# Tuning a nanobody against a Riemerella DUF4469 protein

The surface this nanobody covers is a patch of strands and adjoining loops, where small hydrophobic side chains mix with polar and acidic ones. It belongs to a DUF4469 domain-containing protein from Riemerella, and the sequence may represent just one domain. All structures here are computed, and every effect on binding comes from calculation rather than experiment.

Target: MSVFSITDKATGKADGTLTKGKNAEIKGTYIKIDGDNPKNGIVFKNLDNQNEVKLAKDSIVINEPSRVLILVPSDLEAGNYELSITTQSSKGSILLKEPRTETLNTPITIV

Starting nanobody: QVQLQESGGGLVQPGGSLRLSCSASGSISGILAMGWYRQALGKQRELVANIPASGITVYIDSVKGRFTISRDNAKNMVYLQMNSLKPEDTAVYFCNALKRPGSNSPSIDSYWGQGTQVTVSS

Predicted structure:
């Protein structure tokens, strides 16, 4: 599992800035959110206060092995975040027993 | 450890201007972004502006067009030019730096200065 980029669909920028209440596109390999484990999903961790926000399932608009489109929560506090993706997806059709997590190497700035 | 030192705060009339400065020292290699947050009395600290290592600046809506963040990489300085100040801009302003502790670390650490008071009052 690897994340190549995240693009703010409101601005077209792929610099780690996301606009609350607008769509963001994540591109990568094996990033489809899949499986029954409650840890599966996308988490924003606020780098000021360490609070975590897990993205609601309804906010994952497109969910494909190479492409995930999300709606950034409109009530997410503006700030710097660490973004992680947890999934049981694998190369084949068989789900992993234990989920795995990819954390983006660069901070995400929500505005 | 990153040490951040703010300066430039003070008392100013509405419509006035201030320029905040932040110097970074210590283990400053690998800083991913620097920025300014503010905390008004009785409120949570909020983002004001952010400047990542790429230099592409980001602002919250309430300060767009009035505030400008910039950096001097040679001096390891970040500035916040604040124009057209309003009473609601009254807060303690904190410099922030984001750094990965090691090249393979999944975590990002936040570093903060002590804050500088900005008061906008007639």
């Amino acid at each position: 599992m690897s994340v190549f980029s995240i693009t703010d669909k409101a601005t077209g920028k792929a610099d780690g800035t996301l606009t609350k209440g607008k769509n963001a596109e994540i591109k990568g390999t094996y990033i489809k959110i899949d499986g029954d484990n409650p840890k599966n999903g996308i988490v924003f961790k606020n780098l000021d206060n360490q609070n975590e926000v897990k993205l609601a399932k309804d906010s994952i608009v497109i969910n494909e092995p190479s492409r995930v489109l999300i709606l950034v929560p409109s009530d997410l506090e503006a700030g710097n975040y660490e973004l992680s993706i947890t999934t049981q997806s694998s190369k084949g059709s068989i789900l992993l027993k234990e989920p795995r997590t990819e954390t983006l190497n660069t901070p995400i700035t929500i505005v | 450890q990153v040490q951040l030192q703010e300066s430039g705060g003070g008392l100013v009339q509405p419509g006035g201007s201030l320029r905040l400065s932040c110097s970074a020292s210590g283990s400053i290699s690998g800083i991913l972004a620097m920025g300014w947050y503010r905390q008004a009395l009785g409120k949570q600290r909020e983002l004001v502006a952010n400047i990542p290592a790429s230099g592409i600046t980001v602002y919250i809506d309430s300060v767009k067009g009035r505030f400008t963040i910039s950096r001097d990489n040679a001096k390891n300085m970040v500035y916040l030019q604040m124009n057209s100040l309003k009473p609601e801009d009254t807060a303690v302003y904190f410099c922030n730096a984001l750094k990965r502790p090691g090249s393979n670390s999944p975590s990002i650490d936040s570093y903060w200065g002590q804050g500088t008071q900005v008061t906008v009052s007639s």

Numbering runs sequentially along each chain, not by an antibody scheme. Each trial makes one change to the binder and is compared with the best design so far.

## Val58Ala

Val58, in CDR2, rests against the target's strand residues Thr17, Thr109 and Val111. Modeling suggests that with Val58Ala the binder gains affinity. Alanine only grazes those residues, so perhaps the branched valine crowds this spot. The change is carried forward.

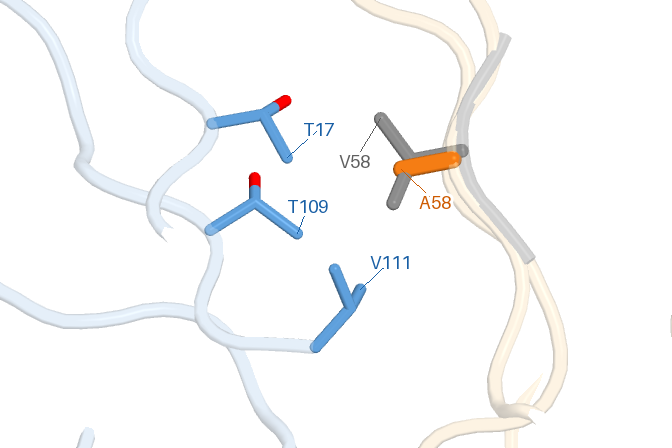
Val58Ala beside target Thr17, Thr109 and Val111, with the old side chain gray, the new one orange and target residues blue. Dashes in these pictures mark polar contacts in a single prediction; a bond that most other predictions lack is treated as absent in the text.

## Ser110Ala

Ser110, in CDR3, hydrogen-bonds to the backbone of target Leu47. With Ser110Ala, predicted binding holds steady. Alanine packs against that leucine instead, and binder Ile108 picks up target Thr106, which may offset the lost bond. Serine stays.

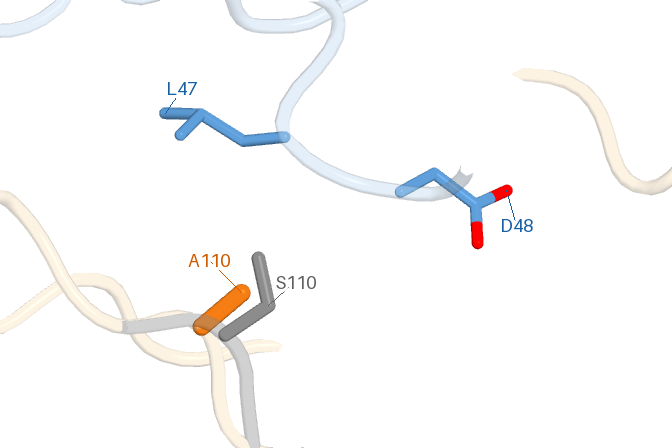
Ser110Ala near target Leu47 and Asp48.

## Tyr59Val

Tyr59, in CDR2, only brushes target Val111. Compared with the best design so far, Tyr59Val produces equivalent binding in the model. Valine's contact is just as faint, suggesting that this side chain contributes little to the interface. Tyrosine stays.

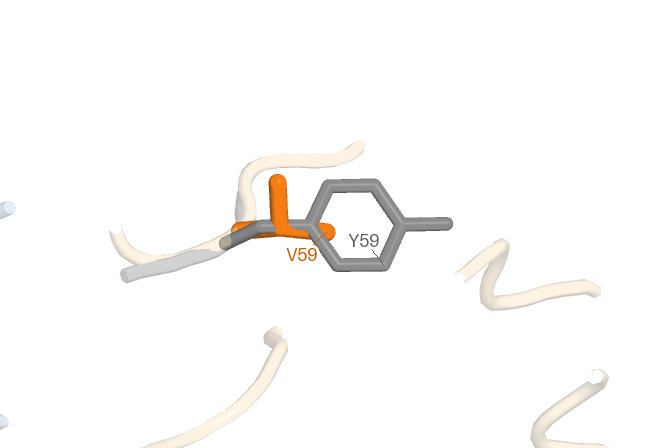
Tyr59Val, with no target residue close enough to draw.

## Asn50Gly

Asn50, in CDR2, hydrogen-bonds to target Asn80 and Thr109. The Asn50Gly variant looks like a far worse binder in the prediction. Glycine makes no lasting contact, and although binder Asn96 now bonds to target Asn80, that apparently cannot replace an amide bridging two strands. Asparagine stays.

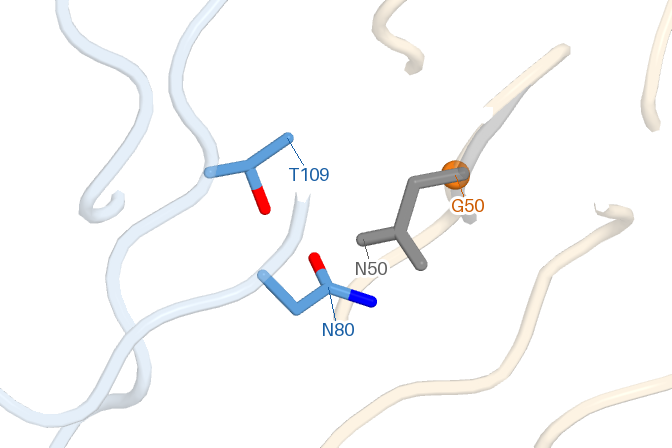
Asn50Gly near target Asn80 and Thr109.

## Ile108Met

Ile108, in CDR3, lies against target Leu47 and Pro107, and its backbone hydrogen-bonds to target Glu82. For the Ile108Met variant, computed affinity declines. Methionine keeps these contacts and also packs on Glu82, but other contacts shift, and binder Tyr37 loses its packing on target Asp48. The longer, more flexible chain may fit less neatly, and it is not adopted.

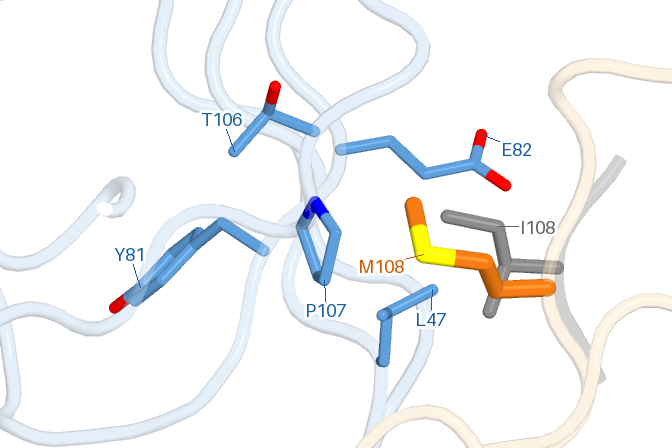
Ile108Met among target Leu47, Tyr81, Glu82, Thr106 and Pro107.

## Ser110Asn

Ser110 still makes its hydrogen bond to the backbone of target Leu47. Modeling suggests that with Ser110Asn the binder loses affinity. Asparagine preserves that bond, but binder Tyr37 no longer packs on target Asp48, and binder Asn50 loses its bond to target Asn80. Since alanine is tolerated, small size probably matters more here than hydrogen bonding. Serine stays.

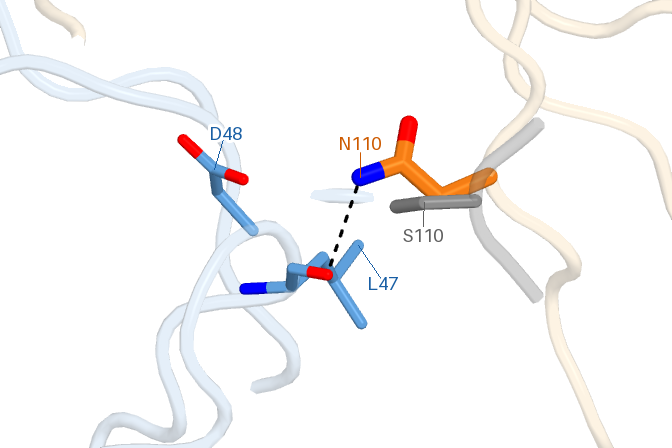
Ser110Asn near target Leu47 and Asp48.

## Pro52Leu

Pro52, in CDR2, has no consistent contact with the target. With Pro52Leu, predicted binding improves. Leucine reaches target Gly16, where the absence of a side chain leaves backbone open to packing, and binder Ala58 settles onto target Thr109. These gains seem to outweigh losses elsewhere, including the bond from binder Ile108 to target Glu82. The change is carried forward with Val58Ala.

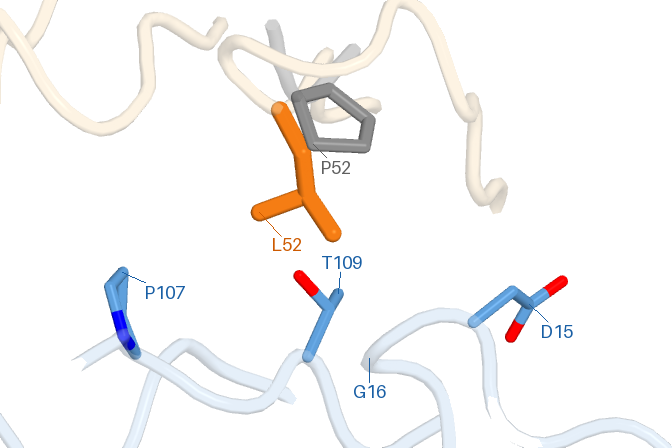
Pro52Leu near target Asp15, Gly16, Pro107 and Thr109.

## Ala33Phe

Ala33, in CDR1, makes only glancing contact with target Pro107. Against the best design so far, Ala33Phe produces much looser modeled binding. The ring packs on target Asn80, Thr106 and Pro107, but binder Tyr37, Asn50 and Leu52 lose their packing on target Asp48, Thr109 and Gly16, respectively. It probably wedges the surfaces apart, so alanine stays.

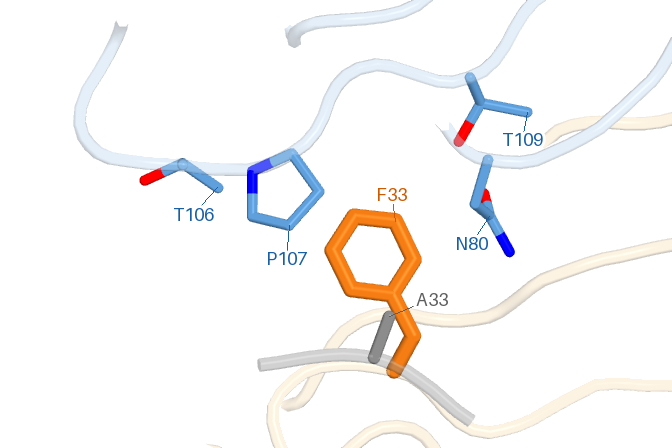
Ala33Phe among target Asn80, Thr106, Pro107 and Thr109.

## Leu32Phe

Leu32, also in CDR1, sits against target Pro107. The Leu32Phe variant is predicted to be a far worse binder. The complex cannot be placed with confidence, so there are no reliable contacts to interpret. A broad, rigid ring may be hard to accommodate, but that is conjecture. Leucine stays.

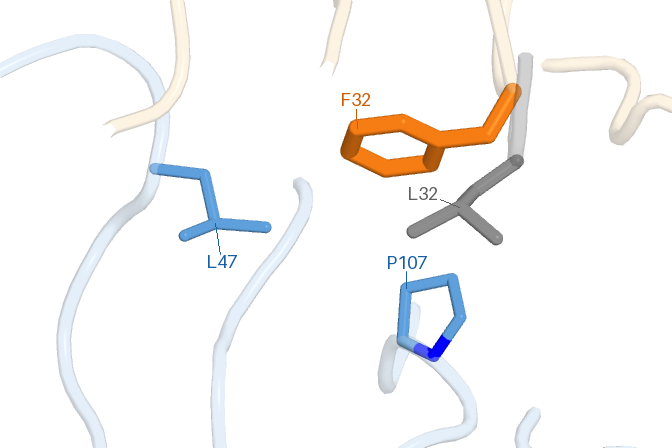
Leu32Phe near target Leu47 and Pro107.

## Ile108Val

In the best design so far, Ile108 packs on target Leu47. For the Ile108Val variant, predicted affinity declines. Valine still touches that leucine, while binder Tyr37 loses a hydrogen bond to target Asn80. With both a shorter and a longer side chain faring worse, isoleucine's particular shape seems to suit this site, and it stays.

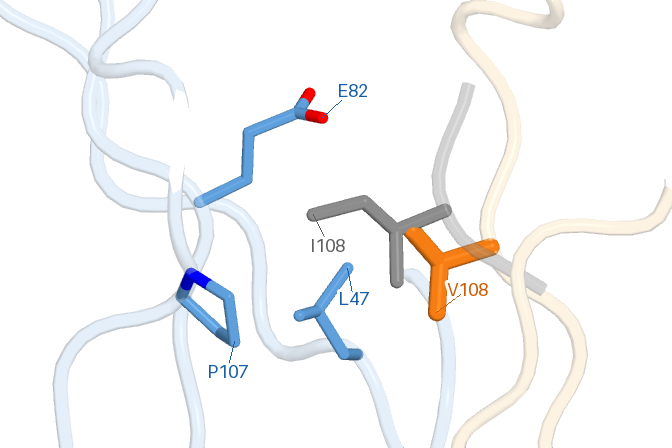
Ile108Val near target Leu47, Glu82 and Pro107.

## Ile56Arg

Ile56, in CDR2, leans on target Asp15, a loop residue. Modeling suggests that with Ile56Arg the binder loses a great deal of affinity. This is despite a salt bridge to Asp15 and several regained contacts elsewhere, although binder Ala58 loses its packing on target Thr109. The contacts do not readily explain so large a drop; arginine's bulk or the nearby target Lys13 may be responsible. The change is dropped.

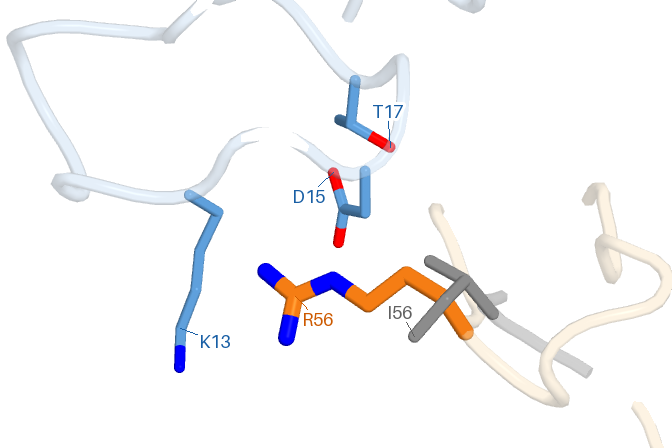
Ile56Arg near target Lys13, Asp15 and Thr17.

## Asn50Asp

Asn50 bonds to target Asn80 and Thr109, and now also packs on the threonine. With Asn50Asp, predicted binding weakens sharply. No trustworthy arrangement of the complex emerges, so any explanation is tentative. Aspartate has nearly the same shape, but brings a charge and lacks the amide's hydrogen-bond donor. Together with the glycine result, this points to a need for the neutral amide, which stays.

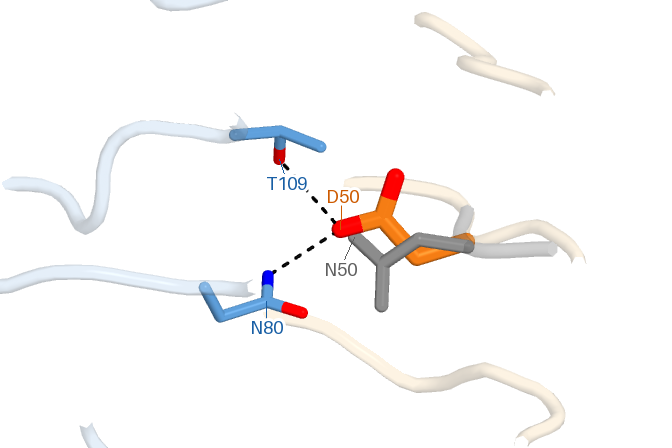
Asn50Asp near target Asn80 and Thr109.

## Ile56Ala

Ile56 remains packed against target Asp15. Compared with the best design so far, Ile56Ala produces tighter computed binding. Alanine still touches Asp15, binder Ala58 gains packing on target Val111 and binder Arg100 on target Asn105, while binder Tyr37 loses a bond to target Asn80. A small residue may let CDR2 sit closer, which would also fit the arginine result. The change is carried forward with Val58Ala and Pro52Leu.

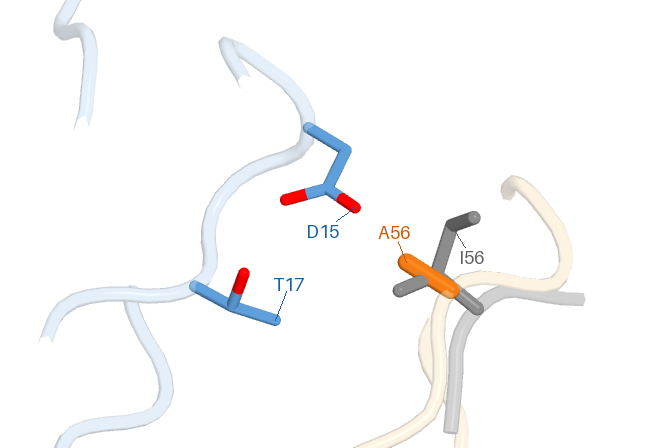
Ile56Ala near target Asp15 and Thr17.

## Ser107His

Ser107, in CDR3, makes no persistent contact with the target. In the model, the Ser107His variant looks like neither a better nor a worse binder. Histidine just skims target Glu82, and a few hydrogen bonds appear elsewhere without a net benefit. The position is probably peripheral, and serine stays.

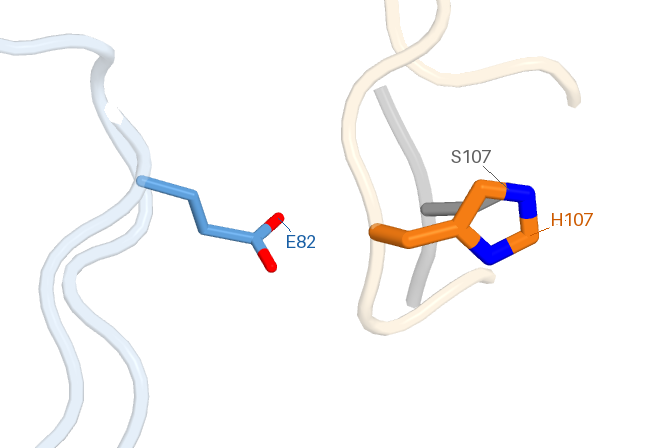
Ser107His near target Glu82.

## Pro106Asn

Pro106, its CDR3 neighbor, lightly touches target Glu82. For the Pro106Asn variant, expected affinity holds steady. Asparagine finds no stable partner, so neither that contact nor proline's rigidity appears important. Proline stays.

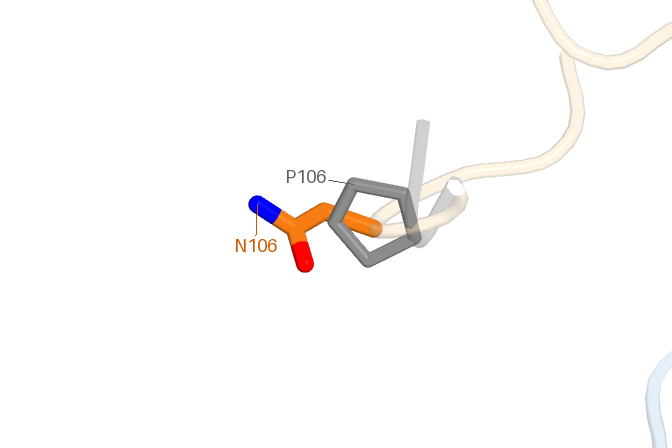
Pro106Asn, with no target residue close enough to draw.

## Leu32Arg

Leu32 continues to pack on target Pro107. Modeling suggests that with Leu32Arg the binder retains its affinity. Arginine keeps that packing and adds a hydrogen bond to the backbone of target Asn105. Its flexible aliphatic stem can probably stand in for leucine where phenylalanine's ring cannot. With no clear gain, leucine stays.

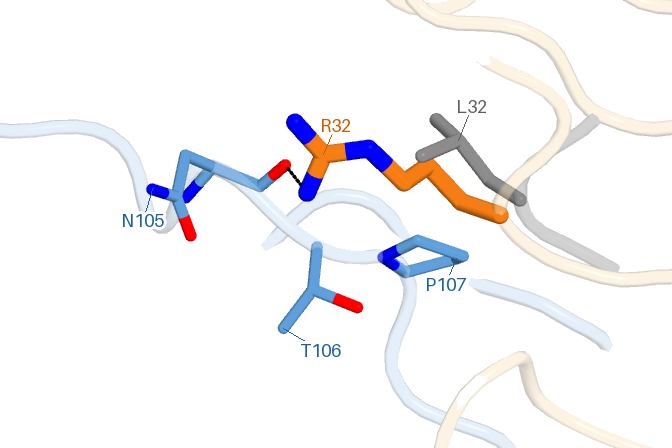
Leu32Arg near target Asn105, Thr106 and Pro107.

## What this target wants from a binder

The best design overall combines Pro52Leu, Ile56Ala and Val58Ala, all in CDR2. It is predicted to bind far better than the starting nanobody, with a confidently modeled interface.

Final nanobody: QVQLQESGGGLVQPGGSLRLSCSASGSISGILAMGWYRQALGKQRELVANILASGATAYIDSVKGRFTISRDNAKNMVYLQMNSLKPEDTAVYFCNALKRPGSNSPSIDSYWGQGTQVTVSS

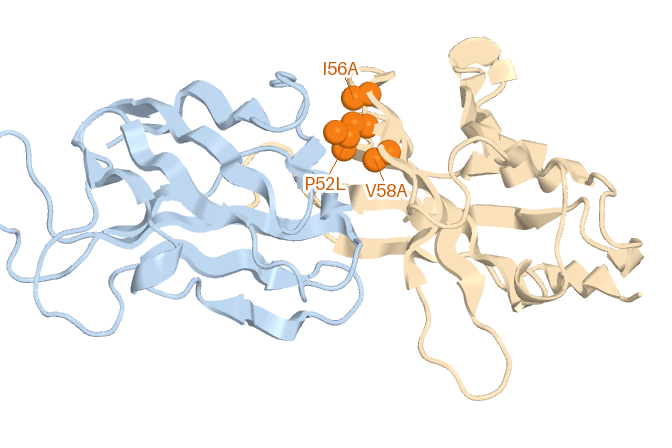
The whole final complex, with the target pale blue, the binder pale orange and the side chains that differ from the start as orange spheres.

In CDR2, the predictions favor a neutral amide at binder position 50 to bridge target Asn80 and Thr109, and a leucine at 52 to reach target Gly16. They favor alanine at 56 and 58, facing target Asp15 and the Thr109–Val111 strand.

Around target Leu47 and Pro107, they favor isoleucine at binder position 108, small residues at 33 and 110, and a side chain with an aliphatic stem at 32. The changes tried at binder positions 59, 106 and 107 make little difference.

Other binder residues contribute in the model but are never varied. In the framework, Tyr37 and Trp112 pack on target Asp48, Arg45 forms a salt bridge with it, and Leu47 covers target Ala78 and Gly79. In CDR3, Leu98 lies against target Leu47, Asn80 and Pro107, and Arg100 bonds to the backbone of target Asn105.

The predictions argue against phenylalanine at binder positions 32 and 33, arginine at 56, asparagine at 110, methionine or valine at 108, and removing or charging the amide at 50. On this surface they favor a close fit over extra contacts, even a salt bridge, made by a side chain that seems too large for its place.